A nanobody against the sulfur carrier subunit of molybdopterin synthase

The site on this target, the molybdopterin synthase sulfur carrier subunit from Thermoprotei, poses a problem of mixed chemistry. Aromatic and aliphatic side chains on its strands and loops lie among amides and charges of both signs. A binder has to cover the nonpolar parts while leaving the polar groups with water or a suitable partner. Every structure and outcome here is a prediction, and none rests on a binding measurement.

Target sequence: MKITILFFATLRDKFGKEKTVKLNRNSTRLIEVISKVDGLKEEIVEGGSIKKMYKILVNGINVEFLDKLDTLVRDGDEICIFPPAGGG

Starting nanobody: QVQLQESGGGLVQAGSSLRLACAATGSSVSLWIMGWYRQAPGKQRGMVAIIFDDGRTNYADSVKGRFTISRDNAKNTVYLQMNSLKPEDTATYYCHAASYDDDDDDGYLYMYWGQGTQVTVSS

Computed backbone of the complex, before any changes:
């Protein structure tokens, strides 16, 4: 399967605008996809949870309304990652 | 800066229809991802329907074929047509707006919630 991750705002400086993750599976958990991108897990995950004020959308749906890091993702899914909003 | 105001909720019998509206003020939402979420007592708030700026839609499995999200950009309003209502649809329904600027200078996610409107479906 092939998953596209889009990075926004200051995350673009660290990770670029997008990364593609390829896996020999039909589906996997969001945390497994995050773990395939060097440095990303350390940036957005703490103690097994998404860091406060980071937002992750899977196909436009905030994962806080799904299964968070355990959310299942499939071939062709789009993941958008946003850092904490600027103060203001 | 954006305010969302829901209307159209109420008490209805199973099998009835309702149409929710979410009027946005403060900014145009025509390029935003708009959606409806619901929360029943003792449950987490969950996605019901979303509509993208290009008109693509996404629905929770439990409402597919019964609910339709639409937008009227001239009225800055998003609708949820709810047909064949079931007692399981009883919840507070919240309008949700998501905006992110894809300009080169700012790509932060901004999210807004309405106050909610109650839908109660009796058997």
């Amino acid at each position: 399967m092939k998953i596209t991750i889009l990075f926004f705002a200051t995350l673009r400086d660290k990770f670029g605008k997008e990364k593609t993750v390829k896996l020999n599976r039909n589906s996997t958990r969001l945390i497994e996809v995050i773990s395939k991108v060097d440095g990303l897990k350390e940036e957005i995950v703490e103690g097994g949870s998404i860091k406060k004020m980071y937002k992750i959308l899977v196909n436009g749906i905030n994962v806080e309304f799904l299964d968070k890091l355990d959310t299942l993702v499939r071939d062709g899914d789009e993941i958008c990652i946003f850092p904490p909003a600027g103060g203001g | 800066q954006v305010q969302l105001q829901e209307s159209g909720g109420g008490l209805v019998q199973a099998g009835s229809s309702l149409r929710l509206a979410c009027a946005a003020t403060g900014s145009s939402v025509s390029l935003w991802i708009m959606g409806w979420y619901r929360q029943a007592p003792g449950k987490q708030r969950g996605m019901v329907a979303i509509i993208f700026d290009d008109g693509r839609t996404n629905y929770a499995d439990s409402v597919k074929g019964r609910f339709t999200i639409s937008r009227d950009n001239a009225k800055n309003t998003v609708y949820l047509q709810m047909n064949s209502l079931k007692p399981e649809d009883t919840a507070t329904y919240y309008c949700h707006a998501a905006s992110y600027d894809d300009d080169d200078d700012d790509g932060y996610l901004y999210m807004y919630w309405g106050q909610g409107t109650q839908v109660t479906v009796s058997s």

Residues are numbered sequentially along each chain, without an antibody numbering scheme. At the start, the binder's framework residues Y37, R45 and W113 surround the target's F65, while M47 and the CDR2 loop meet the target's N59, G60 and I61. The CDR3 loop covers the strands bearing the target's F8, L57 and F82. Each mutant is made from the best design so far and compared with it.

The first mutant, F to K at position 52 in CDR2, is predicted to boost binding. The phenylalanine lay against the target's N59 and G60, whereas the lysine only grazes N59. Meanwhile the binder's Y100 gains contact with the target's L57 and C80, and its Y108 leaves the target's A9 and A85. A side chain with a polar end may suit this polar loop better than a bare ring. The substitution is kept.

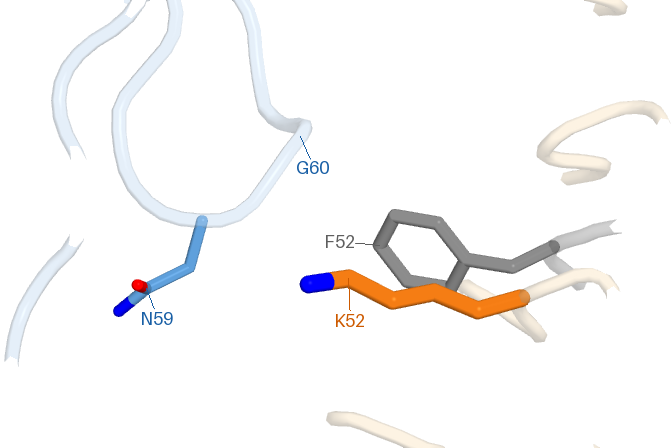
F to K at position 52 near the target's N59 and G60, with the old side chain gray, the new one orange and target residues blue. In every panel, a dashed line is a polar contact in that particular model; the text follows the consensus of the predictions, so the two can differ.

With I to V at position 50, also in CDR2, predicted binding is improved. Both residues touch the target's I61, but the binder's I33 now reaches the target's G60, and its M47 gains contact with the target's L66 and a backbone-to-backbone hydrogen bond with F65. Removing one carbon perhaps lets the surfaces settle closer together. The valine is carried forward alongside K52.

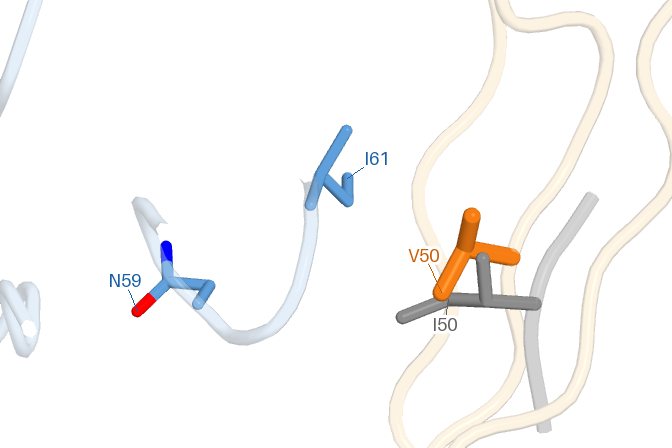
I to V at position 50, beside the target's N59 and I61.

Changing L to Y at position 109 in CDR3 is expected to hurt binding greatly. The tyrosine meets the same target residues as the leucine, K55, L57 and F82, so the contacts do not explain the loss. A rigid ring may simply fit poorly among them.

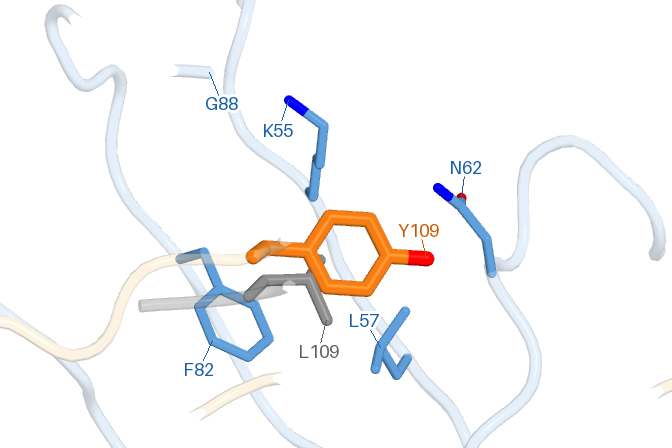
L to Y at position 109, with the target's K55, L57 and F82.

Y to I at position 100, in CDR3, is expected to reduce affinity. The tyrosine spans the target's F8, L57, C80 and F82, while isoleucine reaches only the two phenylalanines. The binder's D102 leaves F8 and forms a salt bridge with the target's R12, and its D105 forms another with K17. These new ion pairs apparently cannot make up for the lost nonpolar cover.

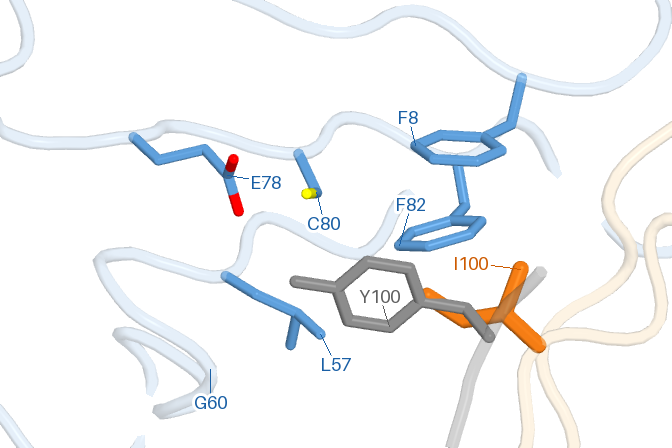
Y to I at position 100, with the target's F8, L57, C80 and F82.

For G to D at position 107 in CDR3, predicted binding is sharply reduced. Glycine skims the target's F8 and F82, and aspartate skims F8 and A9 without finding a charged partner. Another negative charge in an already acidic loop could be costly, as could losing glycine's backbone freedom.

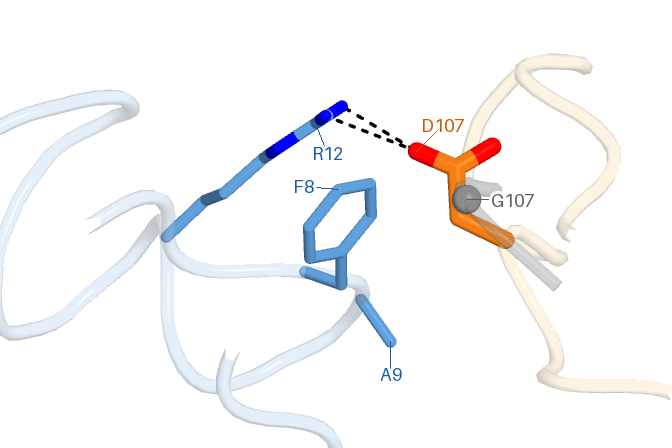
G to D at position 107, near the target's F8, A9 and R12.

The mutant with L to I at position 109 is expected to be a much weaker binder. Isoleucine still touches the target's K55, L57 and F82. Elsewhere, the binder's K52 pairs with the target's E78 and its M111 meets N62, but M47 loses its links to the target's F65 and L66, and Y100 leaves L57. Since the two residues are isomers, the position of the branch seems to affect how the whole binder sits.

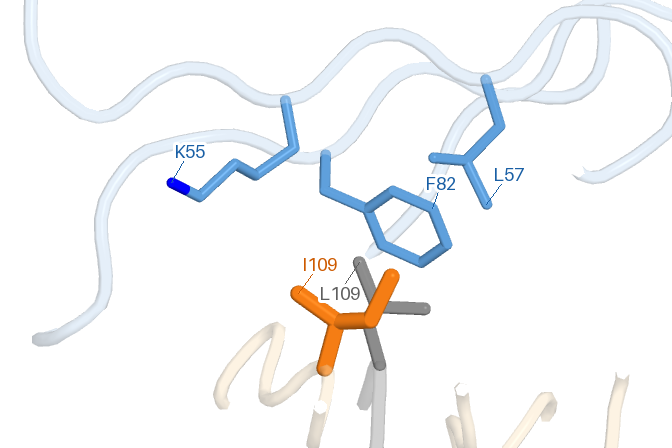
L to I at position 109, with the target's K55, L57 and F82.

Y to M at position 100 is predicted to diminish binding severely. Methionine retains the target's F8, C80 and F82 but misses L57. The binder's M47 again lets go of the target's F65 and L66, although K52 gains a salt bridge to the target's E78 and Y108 picks up A9 and P83. A flexible chain is probably a poor stand-in for a broad, flat ring.

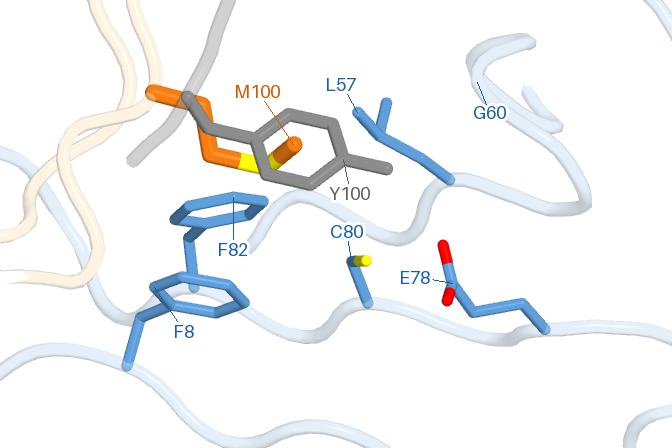
Y to M at position 100, with the target's F8, L57, C80 and F82.

With L to F at position 109, predicted binding is greatly reduced. The modelled complex is too uncertain to say what replaces leucine's contacts with the target's K55, L57 and F82. The outcome is consistent with a space that takes aromatic rings badly.

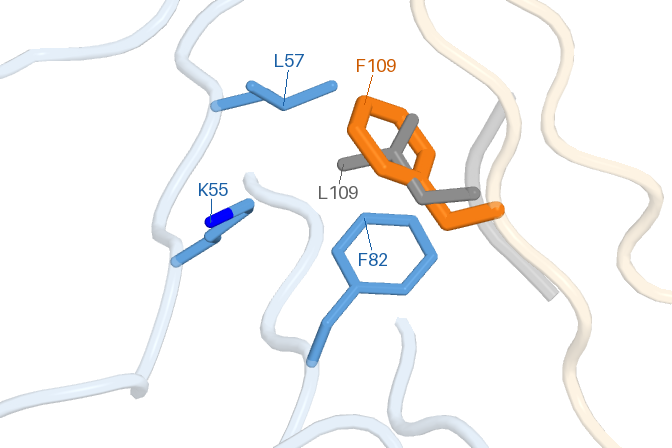
L to F at position 109, with the target's K55, L57 and F82.

N to I at position 58, in CDR2, is expected to enhance affinity. Old and new side chains both rest on the target's I61, so the likely difference is the kind of contact: hydrocarbon now meets hydrocarbon, and no amide has to shed its water. I58 joins V50 and K52 in the best design so far.

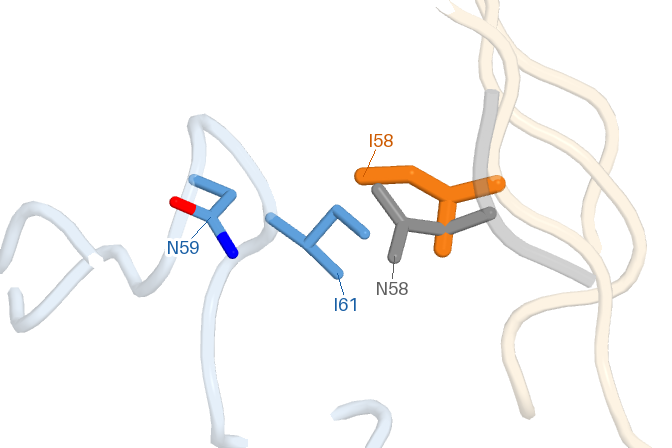
N to I at position 58, beside the target's N59 and I61.

On this new background, L to Y at position 109 is predicted to diminish binding, though less steeply than before. Tyrosine again keeps leucine's partners, the target's K55, L57 and F82. Touching the same residues evidently does not guarantee an equally good fit.

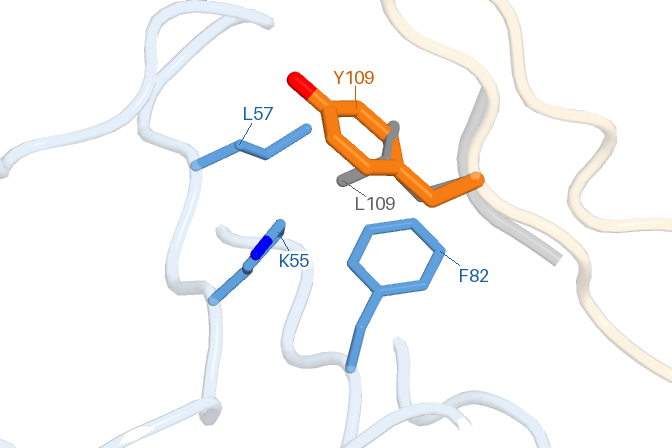
L to Y at position 109, with the target's K55, L57 and F82.

G to P at position 107 is expected to hurt binding. Proline presses on the target's F8, where glycine only brushed F8, A9 and F82. However, the binder's D102 loses a backbone hydrogen bond to the target's K17, and its L109 slips off L57. Taken with the aspartate mutant, this suggests that the loop needs glycine's small size or flexibility.

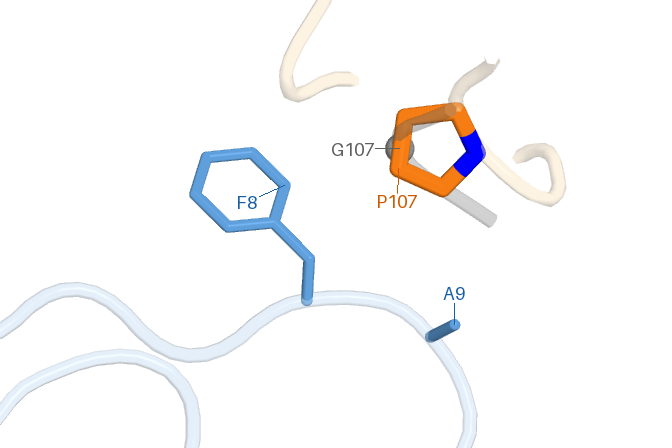
G to P at position 107, beside the target's F8 and A9.

When the substitution is I to K at position 58, predicted binding is reduced. Lysine still lies on the target's I61, but a long, charged side chain is presumably a poorer match for it than a compact nonpolar one.

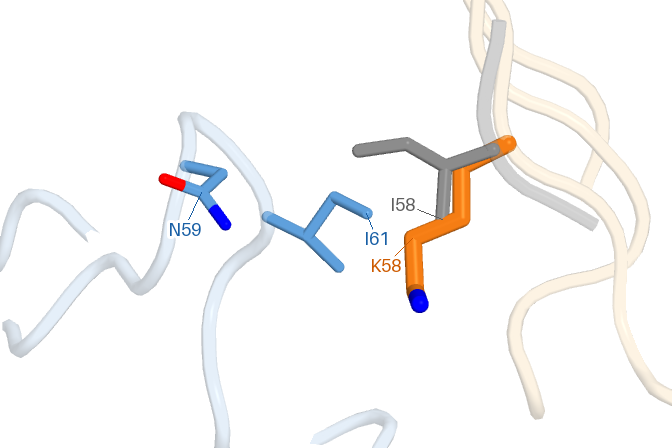
I to K at position 58, beside the target's N59 and I61.

D to M at position 102, in CDR3, leaves predicted binding essentially unchanged. Methionine keeps aspartate's contact with the target's F8 and its backbone hydrogen bond to R12, adds contact with L6 and gives up the bond to K17. Gain and loss may cancel, and the negative charge seems dispensable. D102 stays.

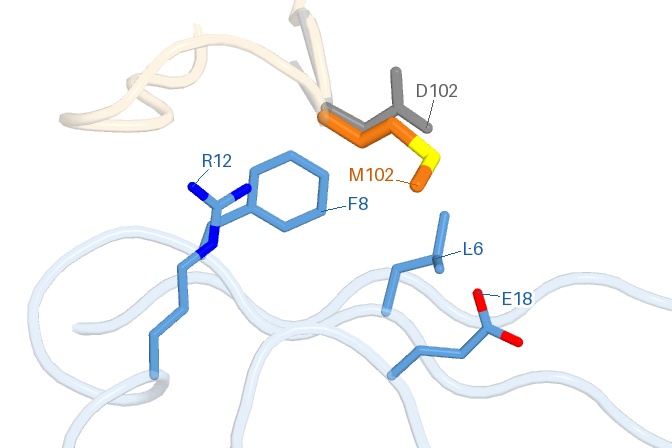
D to M at position 102, with the target's L6, F8 and R12.

The reversion K to F at position 52 is expected to give a much weaker binder. The ring makes fuller contact with the target's N59 than lysine does, while the binder's D102 loses its hydrogen bond to the target's K17. As in the first mutant, a purely nonpolar group appears ill suited to this amide-bearing loop.

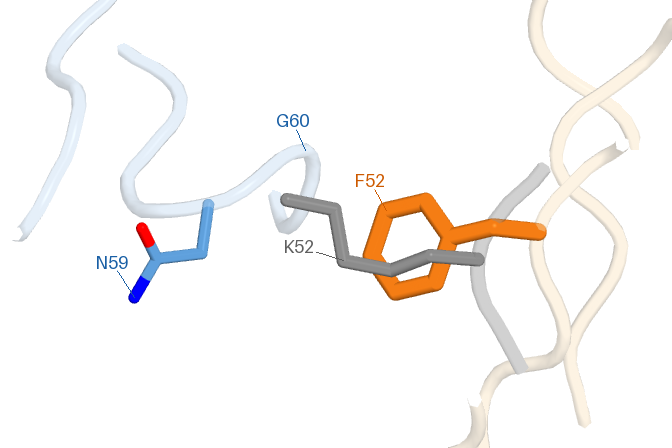
K to F at position 52, near the target's N59 and G60.

For D to E at position 102, predicted binding is about the same. Glutamate trades the target's F8 for L6, keeps the backbone bond to R12, loses that to K17 and approaches the like-charged E78. Possibly in compensation, the binder's D105 gains a salt bridge with the target's R12 and a backbone hydrogen bond with A9. The substitution is not adopted.

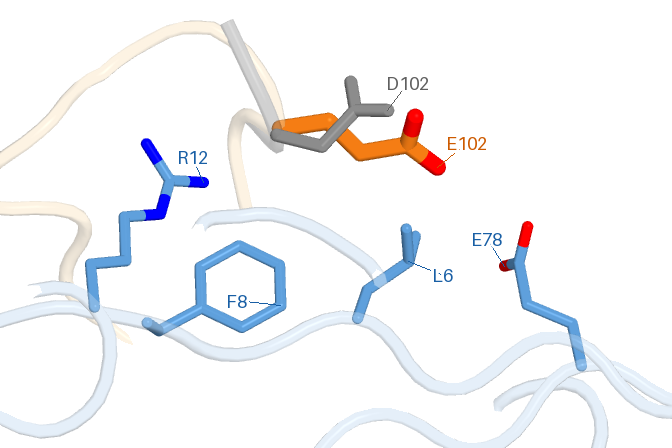
D to E at position 102, with the target's L6, F8, R12 and E78.

Y to S at position 100 is expected to reduce affinity greatly. Serine holds on to the target's F82 but abandons F8, L57 and C80. The binder's D102 also leaves F8, and its M47 parts from the target's F65 and L66. New contacts from the binder's K52 and I58 to the target's N59, and from Y108 to A9, seem poor compensation for uncovering the strands.

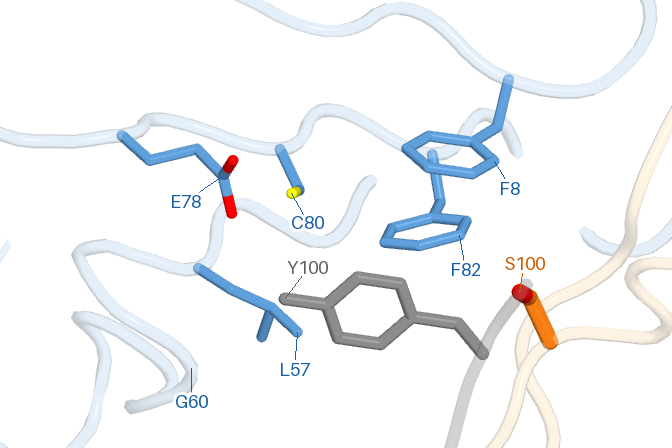
Y to S at position 100, with the target's F8, L57, C80 and F82.

Predicted binding is practically unchanged by D to N at position 106 in CDR3. Either residue forms a backbone-to-backbone hydrogen bond with the target's A9, an interaction that needs no side-chain charge. The aspartate is retained.

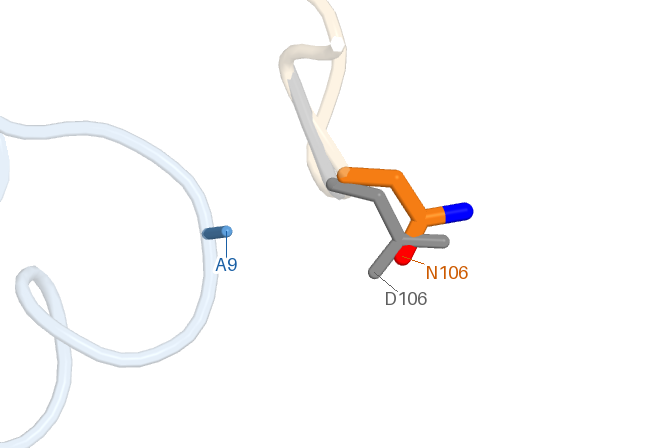
D to N at position 106, beside the target's A9.

K to Y at position 52 is expected neither to help nor to hurt appreciably. Where lysine grazed the target's N59, tyrosine lies against it and hydrogen bonds to its backbone. The binder's Y100 gains the target's G60, while its M47 loses I61. Tyrosine differs from phenylalanine only by a hydroxyl, so a polar tip, charged or not, seems to be what counts. K52 remains.

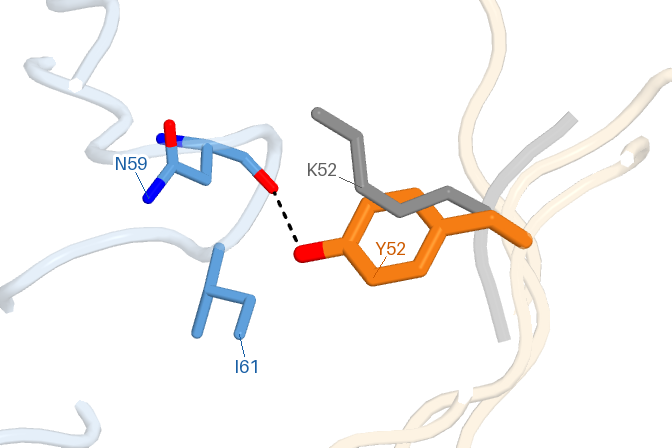
K to Y at position 52, near the target's N59 and I61.

I to L at position 58 is predicted to diminish binding. Both isomers touch the target's I61, and the contacts offer no explanation. With asparagine and lysine also faring worse, isoleucine's shape probably matters as well as its nonpolar character.

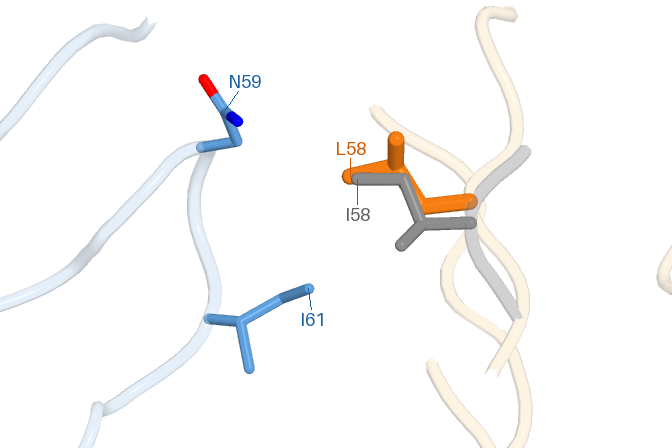
I to L at position 58, beside the target's N59 and I61.

The best design overall carries I to V at position 50, F to K at position 52 and N to I at position 58. It is expected to be a much stronger binder than the starting nanobody, and its interface is modelled with confidence.

Final sequence: QVQLQESGGGLVQAGSSLRLACAATGSSVSLWIMGWYRQAPGKQRGMVAVIKDDGRTIYADSVKGRFTISRDNAKNTVYLQMNSLKPEDTATYYCHAASYDDDDDDGYLYMYWGQGTQVTVSS

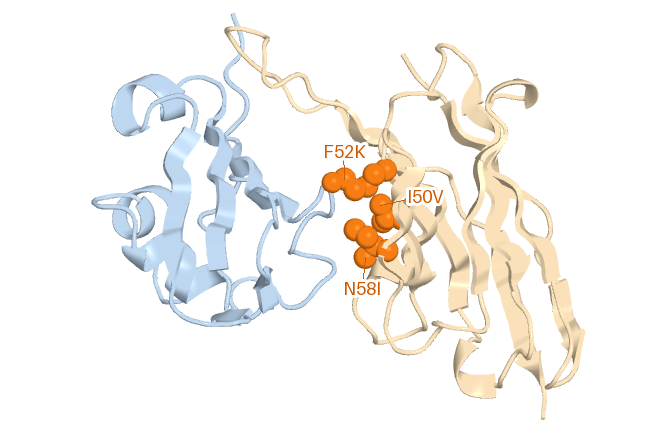
The whole final complex, with the target pale blue, the binder pale orange and the side chains that differ from the start as orange spheres.

For this target, the predictions favor a binder with closely fitted cover over the strands: tyrosine at position 100 across the target's F8, L57, C80 and F82, and leucine at 109 against K55, L57 and F82. Along the target's loop, they favor valine at 50 and isoleucine at 58 against I61, with a polar-tipped lysine or tyrosine at 52 beside N59. The binder's Y37, R45, M47 and W113 hold the region around the target's F65, though they are not varied here.

The acidic stretch of CDR3 makes backbone hydrogen bonds with the target's A9, R12 and K17, and it tolerates the substitutions tried at 102 and 106, while position 107 does best as glycine. The predictions argue against smaller non-aromatic residues at 100, aromatic rings or isoleucine at 109, phenylalanine at 52, and trading well-fitted nonpolar contacts for extra salt bridges.